Side-chain chemistry of an antibody Fv against YafQ

This site on the bacterial mRNA interferase YafQ poses a mixed chemical problem. A loop interleaves acidic and hydrophobic side chains, and nearby helix and strand residues add aromatic rings, so a binder has to cover greasy surface while accommodating charge. All structures and binding outcomes here are computed, not measured.

Target sequence: MRITDTQATKLFLYITMLLKNEALPKIARDHSLQGEWIDFREFHIGGDTLVIYKTNDQNVYLARVGSHAQLFK

Starting Fv: VH: QVQLVQSGAEVKKPGASVKVSCKASGYTFTKLYMHWVRQAPGQGLEWMGRIDPEDDSTKYAPRLQDRVTMTRDTSTSTVYMELSSLRSEDTAVYYCARPEGIVRGFLAYWGQGTTVTVSS VL: DVVMTQSPLSLPVTLGQPASISCKSSQSLVYYYGKTFLNWFQQRPGQSPRRLIYEASNRASGVPDRFSGSGSGTDFTLKISRVEAEDVGVYYCMQYLTGPYTFGQGTRLEIK

Predicted starting complex, target first:
């Protein structure tokens, strides 16, 4: 999957913030998921692209990256 | 062949703790969550929580979170559920269960169950 | 917590006849793209639960086609088209849309 420079910048910024245990900005629309993705969260990096992830005290696990339809259909 | 083999029956007094084991085989142990579900005599099923064997992270049912601890040993492919401050209402069969796949098929495989009896 | 309510709680059925079990959730179990996070389990006497149906209507691998699930939103039904002796047991619905996961009280199916 190809992402823009802006999307890549957001991706690394948000990962860094999560590793520092900081809340993501409002524009990321970070929130928890339900159903098969219970215990995971998502954030958005623009252009209908989102990242499904989970965290623990020391790690950020990136599960999937894609459009909403690609990840949930 | 996926197998979940649990430890044997236990009899405990009120106020004690119990630790039930669930040994997994037939798949990559760290790849899938392990859930615990209990069933009191003549009663329905209650989800207790789950553990991610990859990183030891846990999530517990709110009703039990103060008393339940789940751990794992990756060298033996075993998860443990410990319930403290036992009461008579904790008498139940305790099951471990895993999903079919990473994000598919919730609670597809179940252990044989472990009977825990709490009596004075 | 999402409350799951089953009816009937006891279901005597004549061999070869159909059976129908209702399950109602206190809130919708529908998520993105219409996916519905409801499972049905069977527990035969003295055995561990066995998954029958996932996502409200999909039969799990190895489950006979006489079992079918249907329903939408908050109202769900498990049907057995022709009850066989091996179908005796307790049937549970379970929601897995949101934590904590919750089960119905169970429906005991018995042969008359």
């Amino acid at each position: 999957m190809r992402i823009t420079d802006t999307q890549a910048t957001k991706l690394f910024l948000y990962i860094t913030m999560l590793l520092k245990n900081e809340a993501l900005p409002k524009i990321a629309r970070d929130h928890s998921l339900q159903g098969e993705w219970i215990d995971f969260r998502e954030f958005h990096i623009g252009g209908d692209t989102l990242v499904i992830y989970k965290t623990n005290d020391q790690n950020v696990y990136l599960a999937r990256v894609g459009s909403h339809a690609q990840l949930f259909k | 062949q996926v197998q979940l083999v649990q430890s044997g029956a236990e009899v405990k007094k009120p106020g004690a703790s119990v630790k039930v084991s669930c040994k997994a085989s037939g798949y990559t142990f760290t790849k899938l969550y392990m859930h615990w579900v209990r069933q009191a005599p003549g009663q329905g099923l209650e989800w207790m929580g789950r553990i991610d064997p990859e990183d030891d992270s846990t999530k517990y049912a709110p009703r039990l979170q103060d008393r339940v601890t789940m751990t794992r040993d990756t060298s033996t492919s075993t998860v443990y559920m410990e319930l403290s401050s036992l009461r008579s209402e904790d008498t139940a069969v305790y099951y471990c269960a895993r999903p079919e796949g990473i994000v598919r098929g919730f609670l597809a495989y179940w252990g044989q169950g472990t009977t825990v009896t709490v009596s004075s | 917590d999402v409350v799951m309510t089953q009816s009937p709680l006891s279901l005597p059925v004549t061999l070869g006849q159909p059976a129908s079990i209702s399950c109602k959730s206190s809130q919708s179990l529908v998520y993105y793209y219409g996916k519905t996070f409801l499972n049905w389990f069977q527990q035969r006497p003295g055995q561990s639960p066995r998954r029958l149906i996932y996502e409200a209507s999909n039969r799990a691998s190895g489950v006979p086609d006489r079992f079918s699930g249907s329903g939408s939103g908050t109202d769900f039904t498990l049907k057995i088209s022709r009850v066989e002796a091996e179908d005796v047991g307790v049937y549970y619905c379970m929601q897995y849309l949101t934590g904590p996961y919750t089960f119905g009280q169970g429906t005991r199916l018995e042969i008359k």

The prefixes H: and L: mark the binder's heavy and light chains, and unprefixed residues belong to YafQ. Numbering is sequential along each chain and follows no antibody scheme. Each round modifies the reference, the best design so far, beginning with the starting Fv.

In round 1, the H:Arg50Asn + L:Tyr101Phe variant probably binds about as strongly as the reference. The CDR-H2 salt bridge to Asp39 becomes a hydrogen bond, while L:Phe101 lies against Ile38 as the tyrosine does. New contacts elsewhere, including a salt bridge from H:Asp55 to Lys54, may offset the lost charge pair. The reference stays.

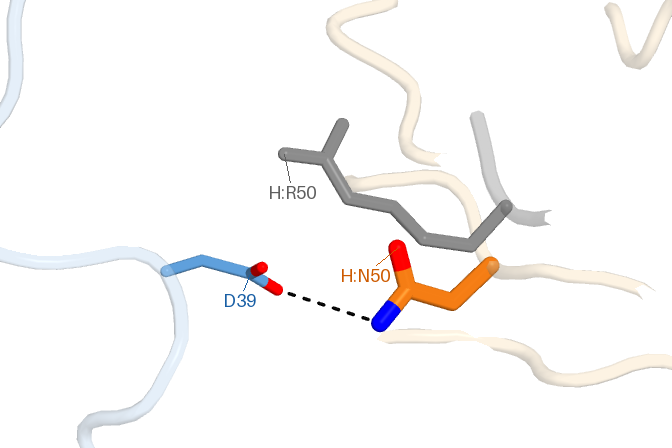
H:Arg50Asn beside Asp39, with the old side chain gray, the new one orange and target residues blue. In every panel, a dashed line is a polar contact in that particular model; the text counts only contacts that most of the models share.

In round 2, with H:Glu54Ile + H:Val103Gly + L:Gly99Ser, predicted affinity falls. In the reference, H:Val103 rests on Trp37, L:Gly99 grazes Ile38, and H:Glu54 has no lasting partner. The variant cannot be placed reliably on the target, so its contacts offer no explanation. It is set aside.

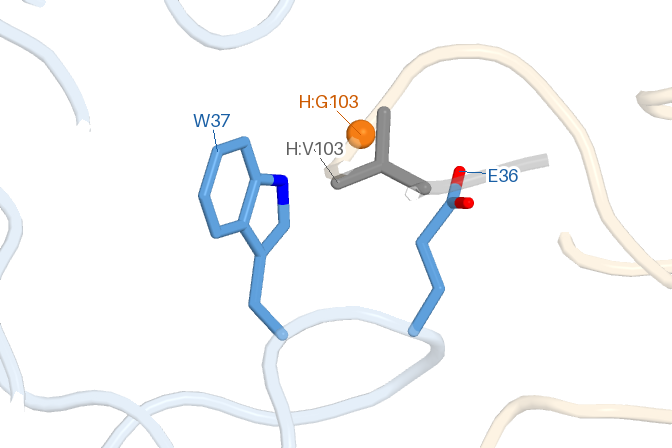
H:Val103Gly near Glu36 and Trp37.

If we introduce L:Tyr31Asp + L:Tyr32Glu + L:Tyr101Ser in round 3, we can expect far looser binding. These tyrosines meet Gln34, the His68 and Phe72 pair, and Ile38, respectively. The variant's placement is uncertain, but removing three rings and adding two acids near an acidic loop is plausibly costly. Nothing is kept.

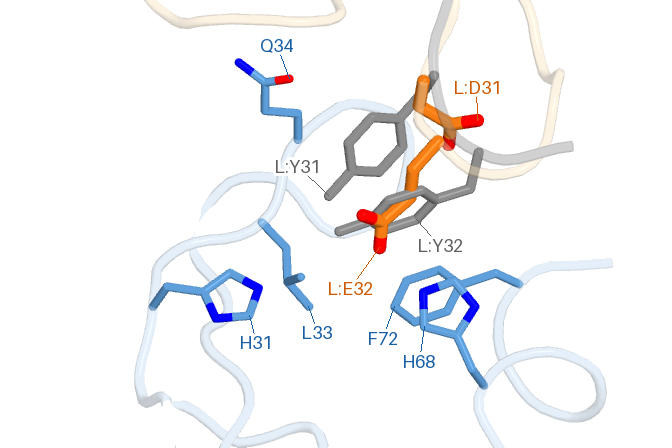
L:Tyr31Asp + L:Tyr32Glu laid onto the reference pose, with His31, Leu33, Gln34, His68 and Phe72.

In round 4, with H:Glu54Ile + L:Gly99Ser + L:Tyr101Pro, the modelled hold on the target tightens. H:Ile54 settles against the strand residue Tyr61, giving that ring a hydrophobic partner. In CDR-L3, L:Ser99 takes up packing against Ile38, while L:Pro101 makes no persistent contact. The credit cannot be divided, and all three changes enter the reference.

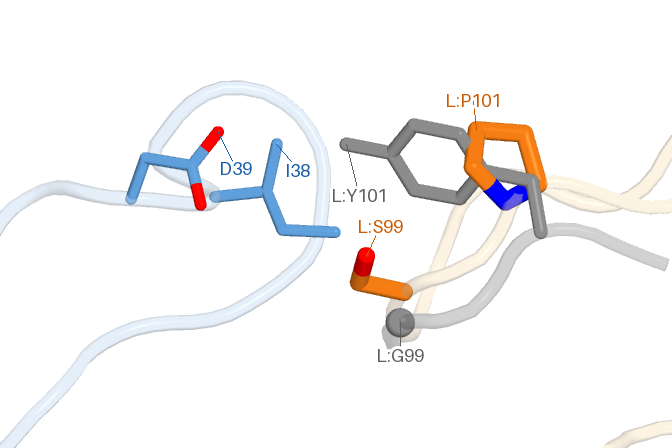
L:Gly99Ser + L:Tyr101Pro beside Ile38 and Asp39.

For round 5, our model estimates that H:Val103Gly + H:Arg104Ser + L:Phe37Tyr boosts binding. Glycine gives up most of the packing on Trp37, but H:Ser104 forms a backbone hydrogen bond to Glu36, which the arginine only brushes. L:Tyr37 still covers Gly35 and Glu36, and H:Tyr33 gains contact with Phe40. Smaller side chains may let the CDR-H3 backbone approach the acid. This variant becomes the reference. It contains every change from round 2, so their effect appears to depend on context.

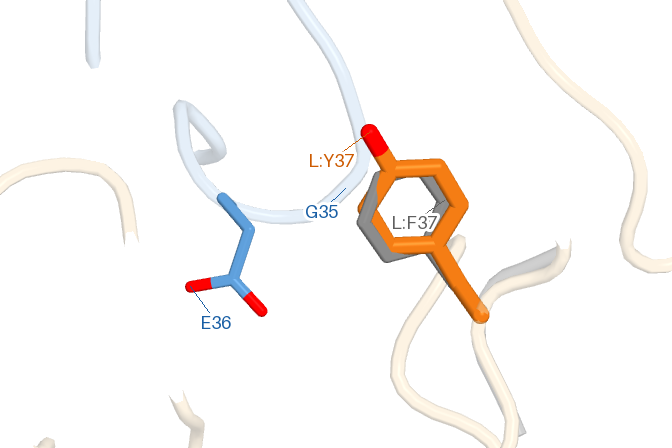
L:Phe37Tyr beside Gly35 and Glu36.

In round 6, H:Ile102Trp + L:Tyr33Asp + L:Tyr37Lys is predicted to make the binder stick far less tightly. In the reference, H:Ile102 leans on Trp37, and L:Tyr33 spans His68, Ala69, Phe72 and Lys73. No dependable complex emerges. Replacing two CDR-L1 rings with charges may strip away packing, and tryptophan may crowd its neighbours. The reference stands.

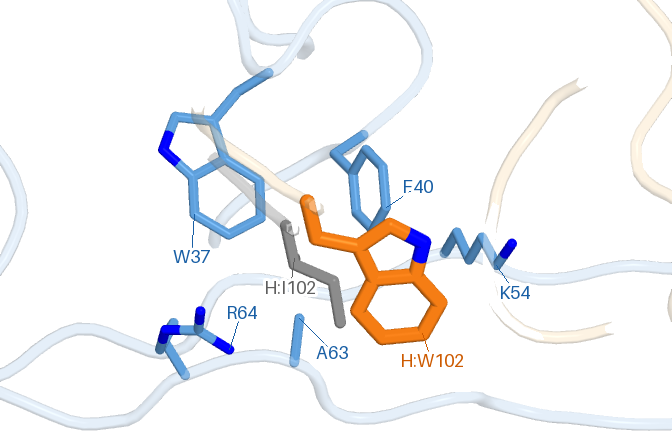
H:Ile102Trp among Trp37, Phe40, Lys54, Ala63 and Arg64.

In round 7, the L:Lys35Tyr + L:Tyr37Arg variant probably binds much less strongly. It gives up the lysine that hydrogen-bonds to the backbone of Phe72 and Lys73, along with the ring over Gly35 and Glu36. With no trustworthy structure for the variant, either loss could be responsible. Both changes are dropped.

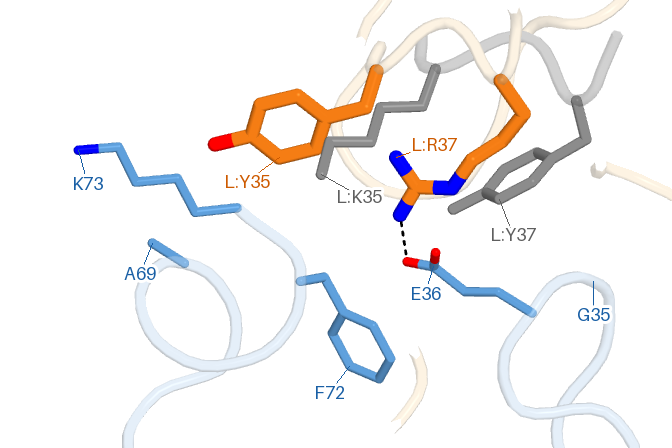
L:Lys35Tyr + L:Tyr37Arg with Gly35, Glu36, Ala69, Phe72 and Lys73.

With H:Tyr33Leu + H:Gly103Arg + L:Tyr37Asp in round 8, computed affinity falls sharply. The changes remove the CDR-H1 ring lying on Asp39 and Phe40, enlarge a glycine beside Trp37, and put an acid where a ring meets Glu36. Lost packing and charge repulsion are plausible causes, though the new arrangement is unresolved. None carries forward.

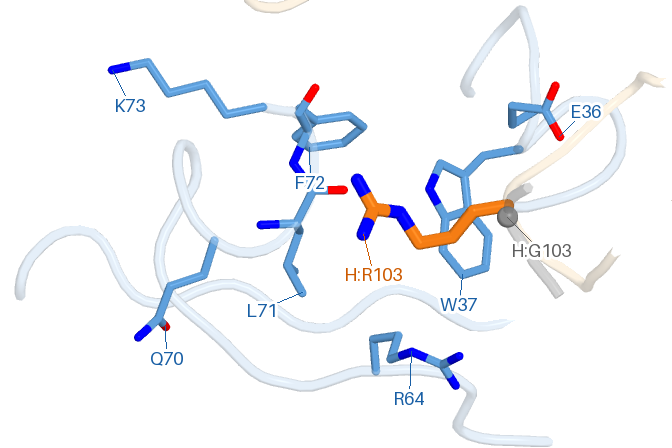
H:Gly103Arg laid onto the reference pose, with Glu36, Trp37, Arg64, Gln70, Leu71, Phe72 and Lys73.

If we introduce L:Tyr31Leu + L:Lys35Ile + L:Leu97Asp in round 9, the prediction is looser binding. L:Leu31 loses the tyrosine's packing and hydrogen bond at Gln34. L:Asp97 only skims Gln34 and Gly35, without the earlier backbone hydrogen bond. L:Ile35 touches Phe72 but lacks the lysine's hydrogen bonds. L:Tyr32 and L:Tyr33 find new partners while leaving His68 and Ala69, respectively, suggesting that CDR-L1 shifts. The reference is retained.

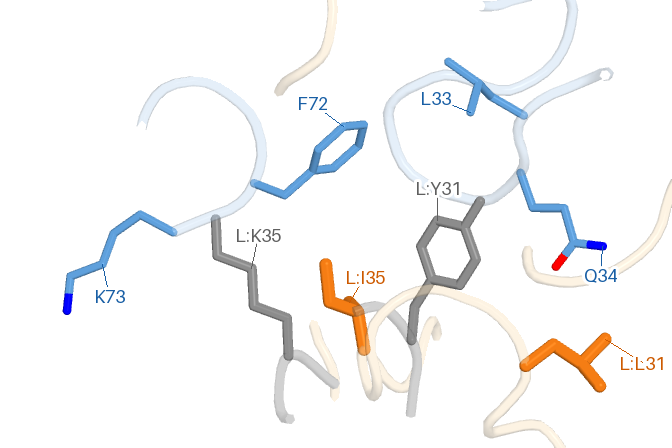
L:Lys35Ile + L:Tyr31Leu with Leu33, Gln34, Phe72 and Lys73.

In round 10, with H:Ile54Leu + L:Tyr37Phe, the predicted hold tightens. The partners are the same as before: Tyr61 for H:Leu54, and Gly35 and Glu36 for the restored L:Phe37. The contacts therefore do not explain the gain, although the hydroxyl appears dispensable. Both changes join the reference.

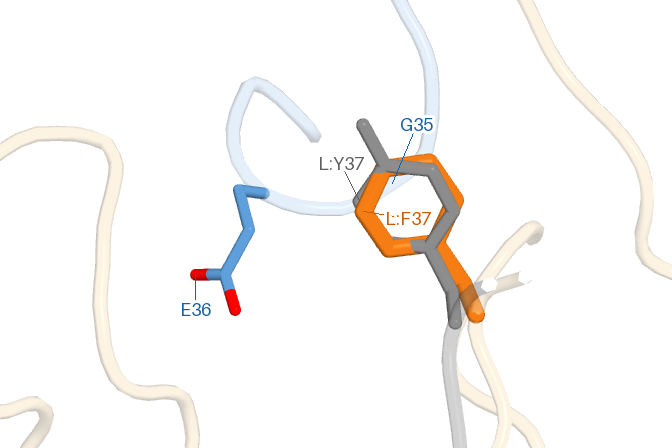
L:Tyr37Phe beside Gly35 and Glu36.

For round 11, our model estimates that L:Tyr32Leu + L:Tyr33Asp + L:Lys35Tyr greatly diminishes binding. Together the original residues cover His68, Ala69, Phe72 and Lys73. The variant finds no convincing fit, perhaps because CDR-L1 loses its aromatic grip on that helix. It is discarded.

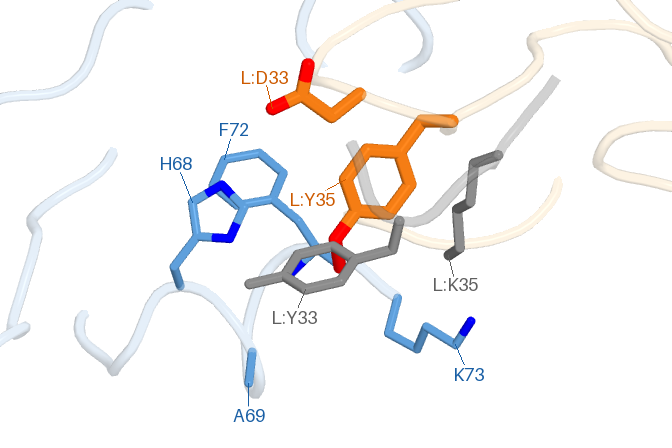
L:Lys35Tyr + L:Tyr33Asp with His68, Ala69, Phe72 and Lys73.

In round 12, H:Gly103Asn + L:Tyr32His + L:Tyr96Phe is expected to make the binder stick far less tightly. H:Asn103 adds packing against Glu36 and Trp37, and L:His32 still meets His68 and Phe72. However, L:Phe96 loses the tyrosine's hydrogen bond and packing with Glu36, and L:Lys35 leaves Lys73. Depriving Glu36 of a donor may matter, but that change is not isolated. The reference stays.

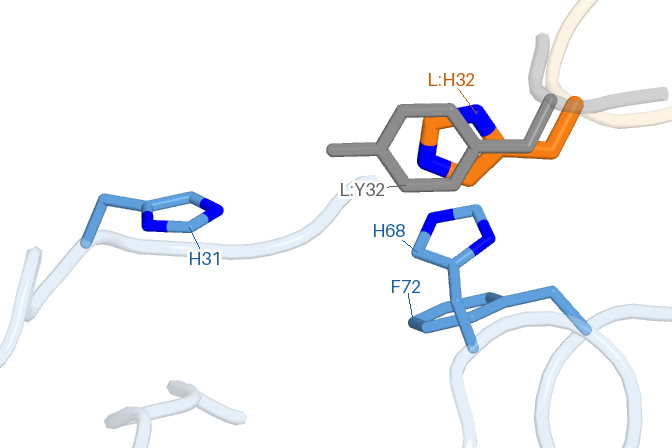
L:Tyr32His with the target's His31, His68 and Phe72.

In round 13, the H:Gly103Arg + L:Tyr32Leu variant probably binds much less strongly. Arginine adds packing, a salt bridge to Glu36 and hydrogen bonds to the backbone of Leu71, Phe72 and Lys73. Leucine keeps contact with His68 and Phe72, while L:Tyr96 loses its packing against Glu36. These contacts poorly explain so large a drop, and they show that a new salt bridge guarantees little. Neither change is kept.

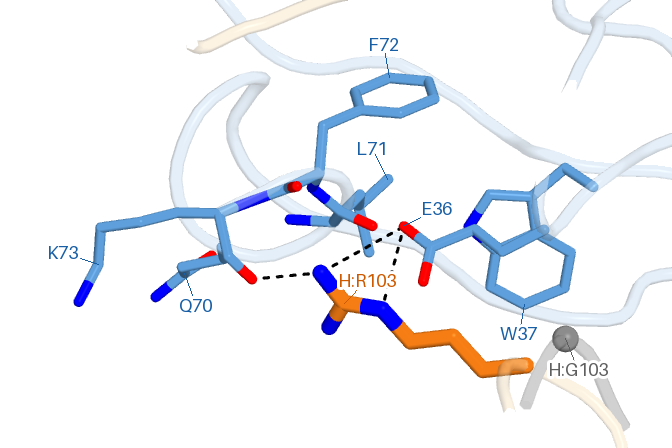
H:Gly103Arg with Glu36, Trp37, Gln70, Leu71, Phe72 and Lys73.

With H:Leu54His + H:Gly103Arg + L:Tyr33Phe in round 14, predicted affinity falls steeply. Histidine still meets Tyr61. Phenylalanine preserves the tyrosine's packing but loses its hydrogen bonds to His68 and the Ala69 backbone. H:Arg103 lies near the like charge of Arg64, while H:Ile102 stops packing against Trp37 and L:Tyr96 against Glu36. Both the missing hydroxyl and a crowded CDR-H3 may contribute. The variant is dropped.

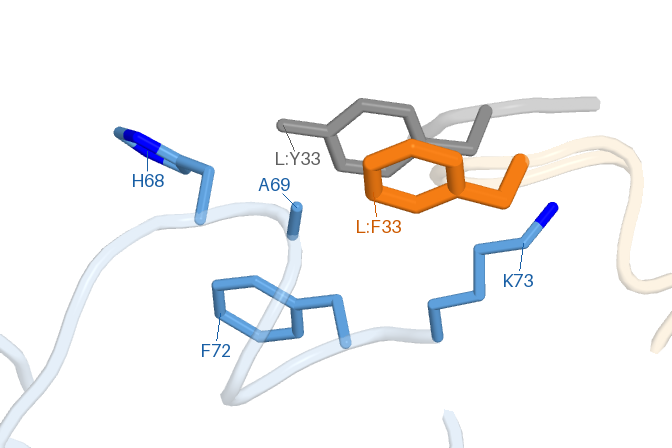
L:Tyr33Phe with His68, Ala69, Phe72 and Lys73.

If we introduce H:Leu54Val + H:Asp55His + L:Tyr31Asn in round 15, we can expect far looser binding. The changes shorten the side chain facing Tyr61, replace the hydrogen-bond partner of Asn56, and remove the ring on Gln34. The modelled complex is too uncertain to separate these effects. The reference stands.

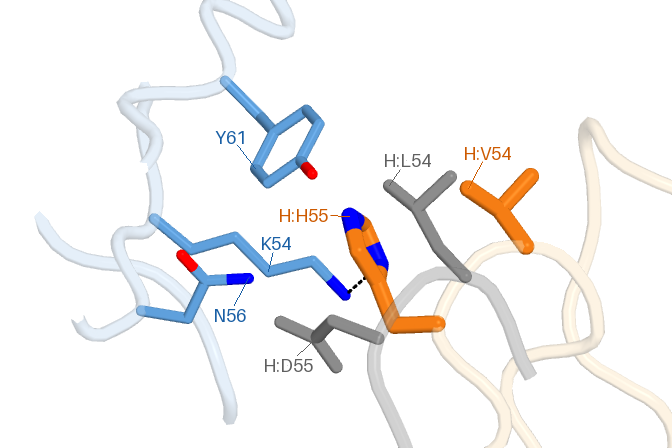
H:Asp55His + H:Leu54Val with Lys54, Asn56 and Tyr61.

The best design overall comes from round 10 and differs from the start by H:Glu54Leu + H:Val103Gly + H:Arg104Ser + L:Gly99Ser + L:Tyr101Pro. It is predicted to bind far better than the start, with moderate confidence in the modelled interface.

Final Fv: VH: QVQLVQSGAEVKKPGASVKVSCKASGYTFTKLYMHWVRQAPGQGLEWMGRIDPLDDSTKYAPRLQDRVTMTRDTSTSTVYMELSSLRSEDTAVYYCARPEGIGSGFLAYWGQGTTVTVSS VL: DVVMTQSPLSLPVTLGQPASISCKSSQSLVYYYGKTFLNWFQQRPGQSPRRLIYEASNRASGVPDRFSGSGSGTDFTLKISRVEAEDVGVYYCMQYLTSPPTFGQGTRLEIK

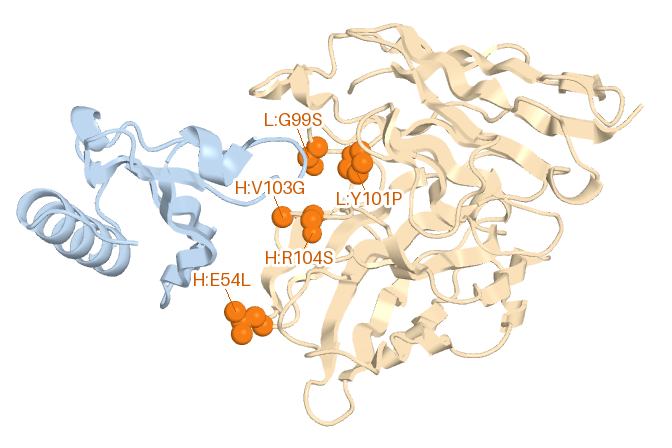
The whole final complex, with YafQ pale blue, the binder pale orange and side chains that differ from the start as orange spheres.

Against this site, the predictions favor an aromatic CDR-L1: L:Tyr31 on Gln34, L:Tyr32 and L:Tyr33 on the His68 and Phe72 patch, and L:Phe37 over Gly35 and Glu36, with L:Lys35 beside Lys73. They favor neutral hydrogen bonds to Glu36, from L:Tyr96 and the backbone of H:Ser104, H:Gly105 and H:Phe106, next to a small H:Gly103. Aliphatic side chains supply further packing, with H:Leu54 on Tyr61, H:Ile102 on Trp37 and L:Leu97 on Gln34, while H:Tyr33 covers Asp39 and Phe40. CDR-H2 matches the polar residues, pairing H:Arg50 and H:Lys59 with Asp39, H:Asp52 with Lys54, and H:Asp55 with Asn56, though H:Arg50 appears replaceable. The predictions disfavor trading CDR-L1 rings for charged or smaller side chains, and enlarging H:Gly103. Because every round combines changes, these preferences are firmer as a pattern than at any single position.